# Minibinder design against bacterial ribosomal protein uL18

Target, large ribosomal subunit protein uL18: MNLSRNKARKVKQKRLRAKSELSRAASKPRLSVFKSHANFYAQLIDDQKRVTLASVSSLKSGKYGGNVAAAKELGLLMGQKILDLKLETVAFDRNGYLYHGRVKAFADAVREKGVKF

Starting binder: EYERIFLEIIRDMIRLRQNGSERELRRVGEQYARAIRDGDFSEAERRDLREFLAWHFRNAGLPDLYREIFANQ

A model of the two together, with the target as the first chain:
């Protein structure tokens, strides 16, 4: 009886660790974007660990972020950061924006670095 | 002030996403919601700031908390 309960607890611990490891291993980072009139932002997020792995923004550059050229530059930078993290694939999160304009330019530039999504 | 608030939100929300409790995220979110409401912003700036805050809460996996915060403001 006590041995049966102890065995059940150990089996539960193994299942919880296996589930956690499987979820973390199966999770891929989410590349999320936000744009305002004058700025463009992106974050690479590990949703399981709840951490931001990389970020880029037009505000840090001090340059106008409201055009396609700025978004492309940020996409090339983010793509390089993703490669430096040894990541091949991310999930692209358009944040509800249409896939054109600055969003498309950013995404295409990230793909030019070899990142798949 | 508009751009400064964007930078402050980025710094606070990234740190709190990893290390903060849901209670702390709510407190900070309510502070920003009040600052956005009461600040000297255009309608477009206010909308951008609210959407930016929402983006951070969604990225934290807490979209319901964001809706609660703005429903009470």
């Amino acid at each position: 009886m006590n041995l049966s309960r102890n065995k059940a607890r150990k089996v539960k611990q193994k299942r919880l660790r296996a589930k956690s490891e499987l979820s973390r291993a199966a999770s891929k980072p989410r590349l999320s974007v936000f744009k305002s009139h004058a700025n463009f932002y992106a974050q690479l997020i590990d949703d399981q660990k709840r951490v931001t792995l990389a970020s880029v923004s037009s505000l840090k550059s001090g340059k106008y972020g409201g055009n396609v050229a700025a978004a492309k530059e940020l996409g090339l930078l983010m793509g390089q950061k993703i490669l430096d993290l040894k990541l091949e694939t991310v999930a692209f999160d358009r944040n509800g924006y249409l896939y054109h304009g600055r969003v498309k330019a950013f995404a295409d530039a990230v793909r030019e670095k070899g990142v798949k999504f | 002030e508009y751009e400064r608030i964007f930078l402050e939100i980025i710094r606070d929300m990234i740190r709190l996403r990893q290390n903060g409790s849901e209670r702390e995220l709510r407190r900070v979110g309510e502070q920003y919601a009040r600052a956005i409401r009461d600040g000297d912003f255009s309608e477009a700036e206010r909308r951008d700031l609210r959407e930016f805050l929402a983006w951070h809460f969604r990225n934290a996996g807490l979209p319901d908390l964001y809706r609660e915060i703005f429903a009470n403001q």

All structures and changes in binding described here are a computational model's predictions, not experimental observations.

## Trial 1: R17F

Replacing R17 in the binder's first helix with phenylalanine increased predicted affinity. The arginine had hydrogen-bonded to target Q43 and T52. The ring gave up those bonds, kept the packing and backbone hydrogen bond with target R50, and added packing against I45 and V51. Covering these nonpolar side chains, and removing a positive charge beside R50, probably outweighed the lost bonds. This design became the incumbent.

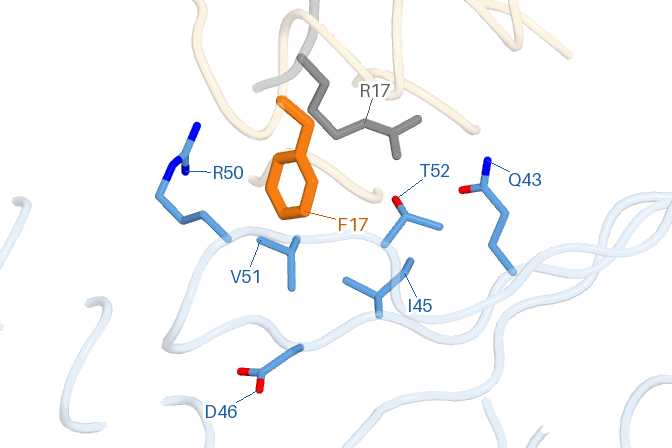
R17F beside target I45, R50, V51 and T52, with the old side chain gray, the new one orange and target residues blue. In every panel, a dashed line is a polar contact in that particular model; only those that persist from model to model count as bonds in the text.

## Trial 2: W55N

Computed binding went down sharply with W55N, in the binder's third helix. The tryptophan had lain across target S32, V33, F34, Y41, A42, Q43 and N95, hydrogen-bonding to S32 and the V33 backbone. The variant could not be placed reliably on the target, presumably because a small amide cannot cover so broad a surface.

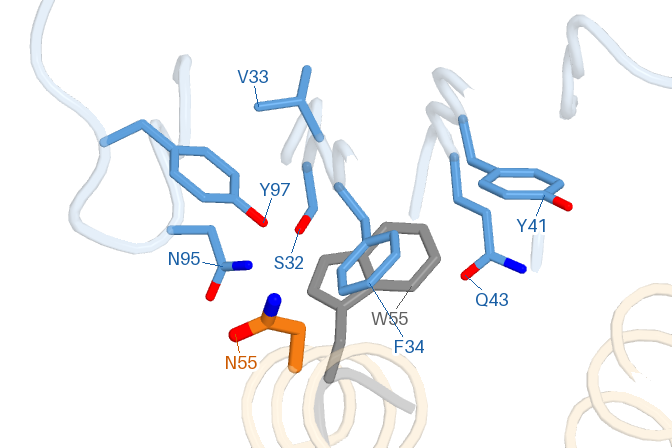
W55N overlaid on the earlier design's pose, near target S32, V33, F34 and Y41.

## Trial 3: I14V

I14V, in the first helix, left predicted affinity essentially unchanged. Isoleucine had rested against target T52, whereas the shorter valine only grazed T52 and Q43. That packing seemed to contribute little, and the incumbent kept I14.

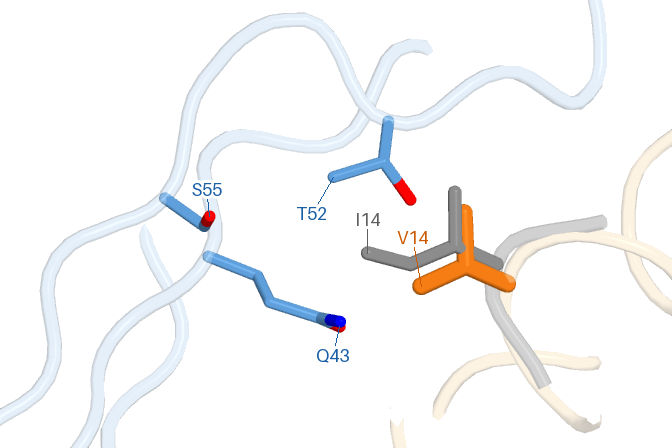
I14V with target Q43, T52 and S55.

## Trial 4: D48E

The third-helix replacement D48E ranked higher. Like aspartate, glutamate sat against target S36, but it also formed a hydrogen bond to the backbone of H37. The extra methylene probably brought the carboxylate within reach of this loop's donors. E48 joined F17 in the incumbent.

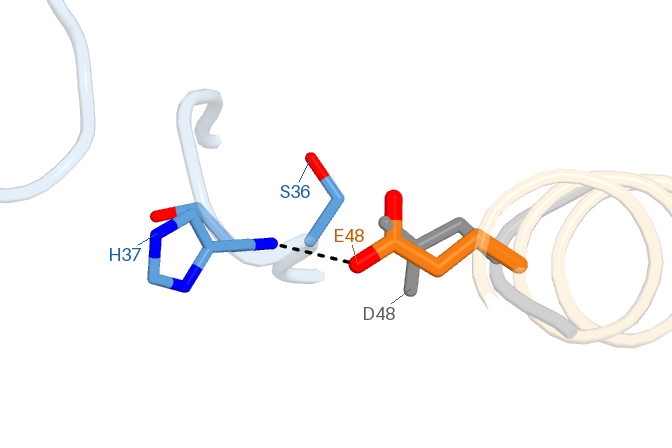
D48E next to target S36 and H37.

## Trial 5: F17E

With F17E, predicted binding was much weaker. The ring's packing on target I45, R50 and V51 gave way to glancing contacts with Q43, R50 and T52, and binder I14 lost its packing on T52. Despite the nearby arginine, no salt bridge formed. The site appeared to need nonpolar cover more than an opposite charge.

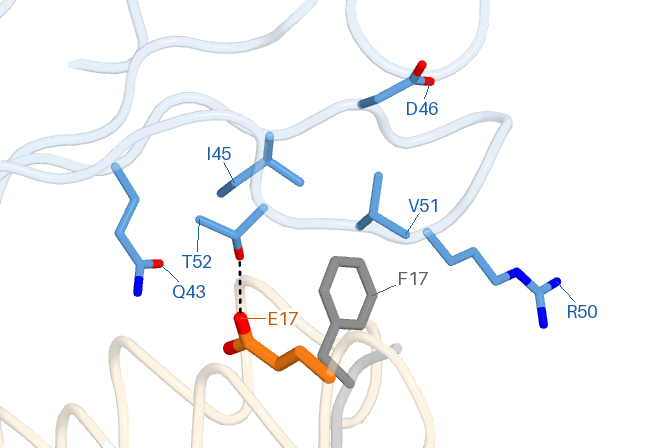
F17E among target Q43, I45, R50, V51 and T52.

## Trial 6: E3R

Reversing a charge at the start of the first helix, E3R, made no clear difference to the score. Both side chains leaned on target L59, a contact that either one's aliphatic stem could supply. Binder E48 traded its bond to the target H37 backbone for bonds to S36 and N39. The replacement was not kept.

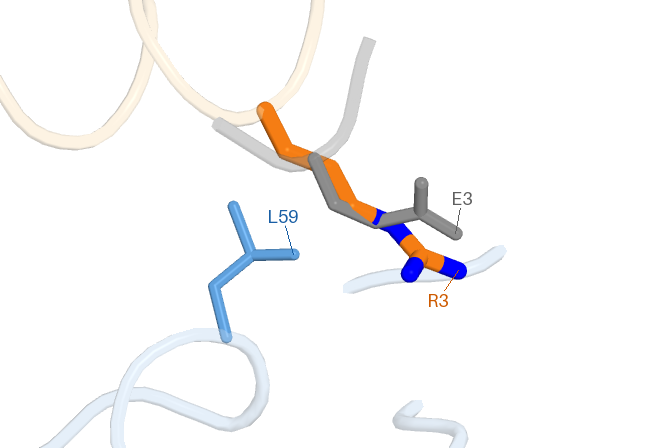
E3R against target L59.

## Trial 7: E48Y

E48Y was far inferior by the score. Glutamate had engaged target S36 and the H37 backbone, while the tyrosine variant had no dependable bound pose. A bulky ring may fit poorly against a loop that accommodated both acidic residues, though no specific clash could be established.

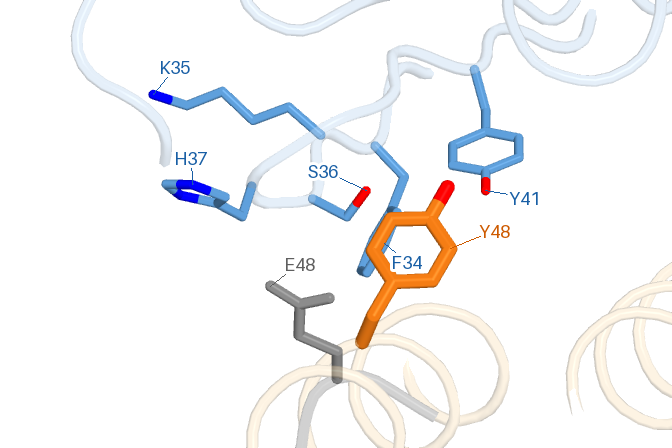
E48Y superimposed on the earlier design's pose, near target K35, S36 and H37.

## Trial 8: F17M

Predicted affinity decreased with F17M. Methionine still packed against target R50 and V51 but no longer against I45, and binder R58 lost its salt bridge to target D93. Being hydrophobic was apparently not enough at position 17, where the broad ring spanned more of the patch.

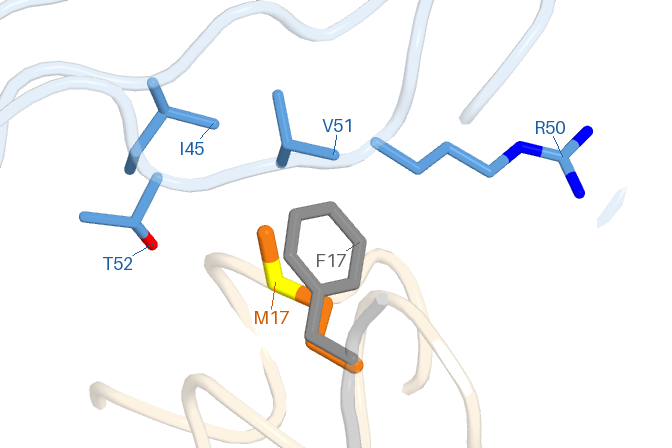
F17M with target I45, R50, V51 and T52, the old binder overlaid on the new pose.

## Trial 9: N59T

The third-helix replacement N59T lowered computed binding. Asparagine had hydrogen-bonded to target R30, S32 and Q43, whereas threonine retained only the packing on I45. The salt bridge from binder R58 to target D93 also disappeared. An amide can both donate and accept hydrogen bonds, and the shorter, branched threonine probably could not reach the same partners.

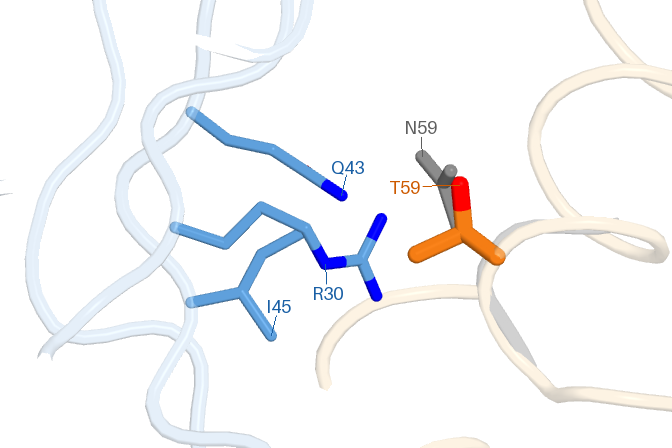
N59T near target R30, Q43 and I45, the old binder overlaid on the new pose.

## Trial 10: F17V/R58N/N59T

The combination F17V/R58N/N59T ranked far lower. It removed the ring on target I45, R50 and V51, the arginine paired with D93, and the amide bonded to R30, S32 and Q43. No trustworthy pose emerged. N59T had already been unfavorable alone, but the further loss could not be divided between the other two replacements.

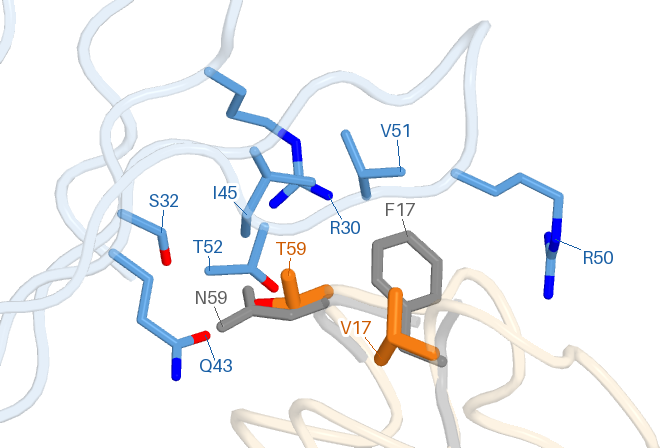
F17V and N59T placed on the earlier design's pose, with target R30, S32, Q43, I45, R50 and V51.

## Trial 11: F17Q/F52L/W55F

F17Q/F52L/W55F weakened predicted binding. Binder Q17 hydrogen-bonded to target T52 and still touched R50, but lost I45 and V51. In the third helix, L52 kept the contacts with target F34 and Y41. Binder F55 covered most of the tryptophan's footprint, without the A42 contact or the hydrogen bonds. All three side chains had shrunk, and this trial could not show which loss mattered.

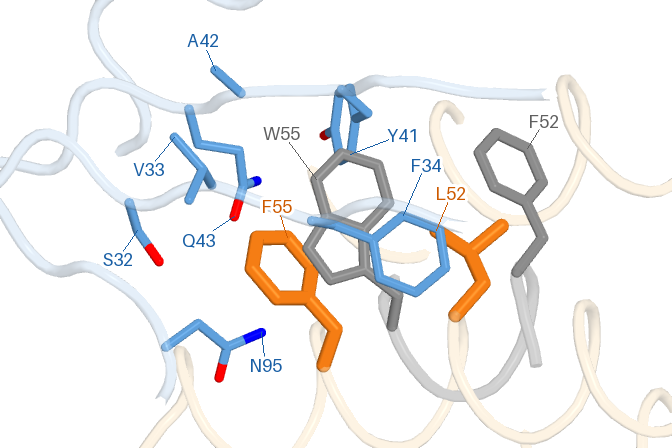
F52L and W55F over target S32, V33, F34, Y41 and Q43.

## Trial 12: E51A

Computed binding held roughly steady with E51A, in the third helix. Alanine touched target F34 just as glutamate had, suggesting that the contact came from the base of the side chain and needed no charge. The incumbent stayed as it was.

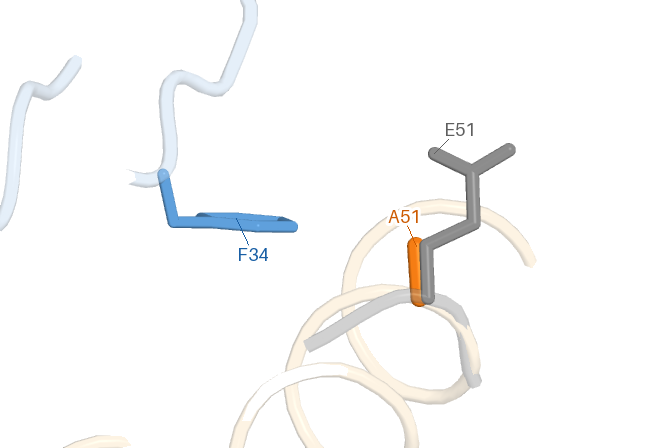
E51A beside target F34.

## Trial 13: Y2F/E51D/W55F

Predicted affinity increased greatly with Y2F/E51D/W55F. At the binder's N-terminus, Y2 had made no lasting contact and F2 merely brushed target N39. Binder D51 stayed against target F34. Binder F55 packed on target S32, V33, F34, Y41, Q43 and N95, giving up the A42 contact and the hydrogen bonds to S32 and V33.

Elsewhere, binder F6 moved from target Y41 to F34, binder E48 switched from the H37 backbone to bonds with target S36 and N39, and binder N59 lost its bond to target Q43. The smaller ring may have let the helices settle better, but the contacts did not clearly explain so large a gain, and no replacement was isolated. All three entered the incumbent.

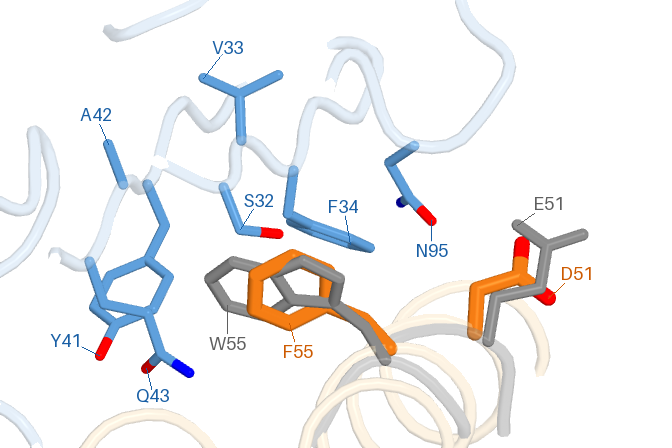
E51D and W55F with target S32, V33, F34, Y41, Q43 and N95.

## Trial 14: R58I

R58I, in the third helix, was inferior by the score. Arginine had formed a salt bridge with target D93 and a hydrogen bond with N95, while isoleucine made no persistent contact. Those polar interactions seemed worth the cost of placing a positive charge near target R30.

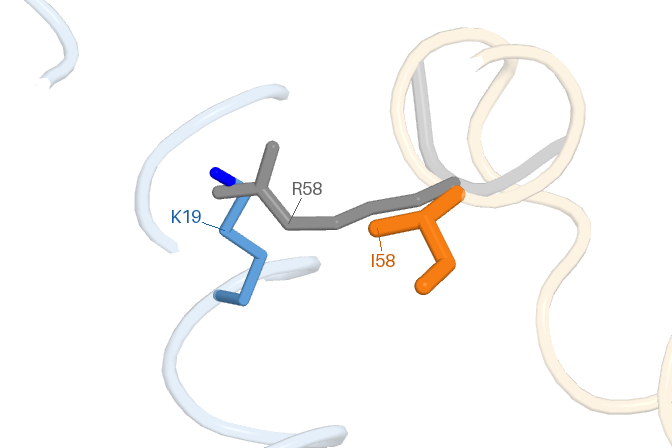
R58I with target K19, the old binder overlaid on the new pose.

## Trial 15: F52L

Tested alone, F52L reduced computed binding. Leucine touched target F34 and Y41 as phenylalanine had, and binder H56 and N59 even gained hydrogen bonds to target Y41 and Q43, respectively. The contacts alone did not explain the decline. A flat ring may simply fit the two target aromatics more closely.

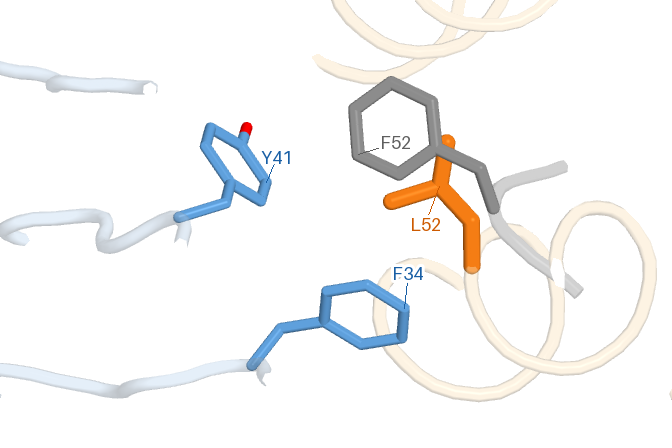
F52L against target F34 and Y41.

## Trial 16: F52V

F52V ranked below the incumbent. Valine preserved the contacts with target F34 and Y41, and the same added hydrogen bonds appeared as with leucine. That both smaller aliphatic residues fell short supported a preference for aromatic bulk here.

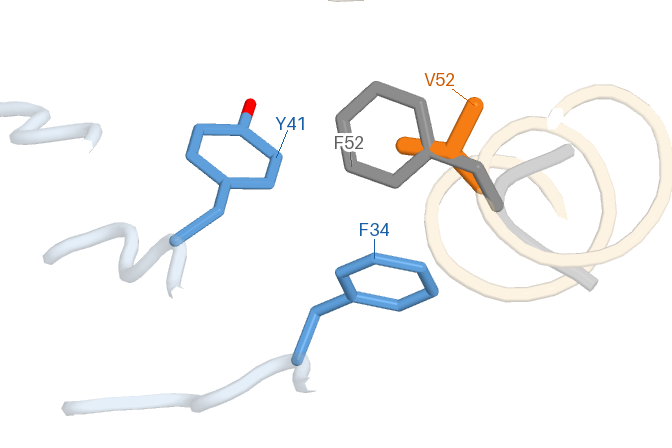
F52V against target F34 and Y41.

## Trial 17: F6E

Predicted binding was weaker with F6E, in the first helix. Phenylalanine had bridged target F34, N39 and L59, but glutamate reached only L59. The likely cost was lost packing, along with a charge placed against a largely nonpolar surface.

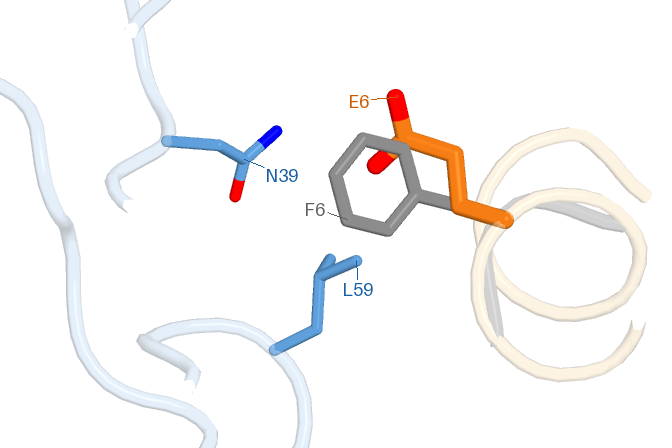
F6E near target N39 and L59, the old binder overlaid on the new pose.

## Trial 18: F17Q

On its own, F17Q decreased predicted affinity. Glutamine kept the backbone bond to target R50 and the packing on R50 and V51, and added a hydrogen bond to T52, but left I45. Like arginine, glutamate and methionine, it lacked phenylalanine's packing on I45. With F52L also unfavorable alone, these two replacements plausibly accounted for the decline in trial 11.

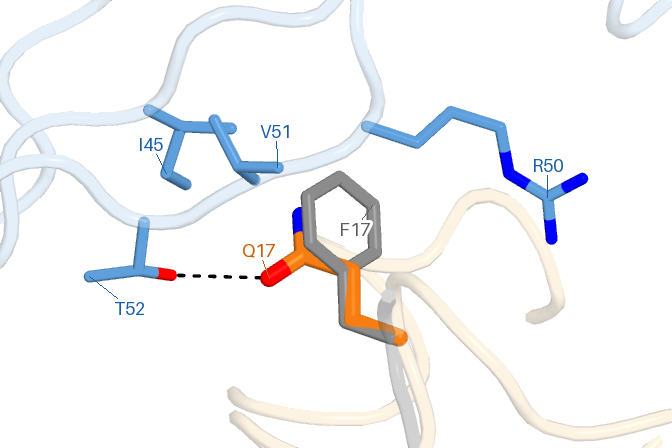
F17Q with target I45, R50, V51 and T52, the old binder overlaid on the new pose.

## Final design

The best design was the incumbent from trial 13, carrying Y2F/R17F/D48E/E51D/W55F. It ranked far higher than the starting binder, and its interface was predicted with confidence.

Final sequence: EFERIFLEIIRDMIRLFQNGSERELRRVGEQYARAIRDGDFSEAERRELRDFLAFHFRNAGLPDLYREIFANQ

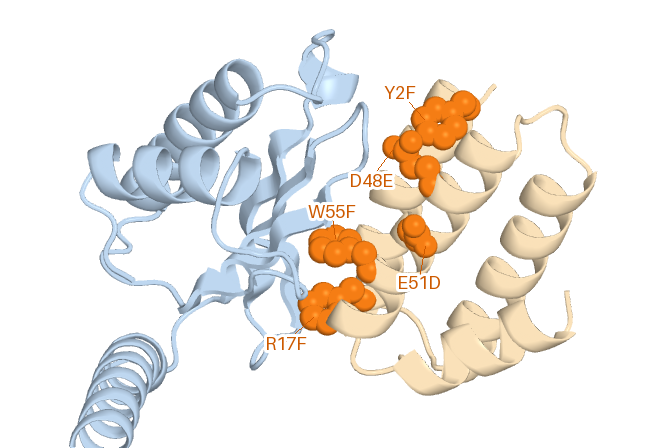
The final complex, with the target pale blue, the binder pale orange and side chains that differ from the start as orange spheres.

## What the target wants from a binder

The predictions favored aromatic side chains from the first and third helices lying on the target's strands. Binder F17 covered target I45, R50 and V51, binder F52 met target F34 and Y41, and binder F6 linked target F34, N39 and L59. Position 55 suited a ring over the surface around target S32, F34 and Y41. The best design had phenylalanine there, although its advantage over tryptophan was never isolated.

Around this core, the model preferred specific polar partners: glutamate at binder position 48 for the target's S36–N39 loop, arginine at 58 for D93 and N95, and asparagine at 59 for R30 and S32. Binder positions 3, 14 and 51 tolerated the single replacements tried.

The predictions argued against polar or less bulky substitutes at 17, glutamate at 6, smaller aliphatic residues at 52, asparagine at 55, tyrosine at 48, and giving up the polar groups of R58 or N59. Added hydrogen bonds did not make up for losing the rings at 17 or 52.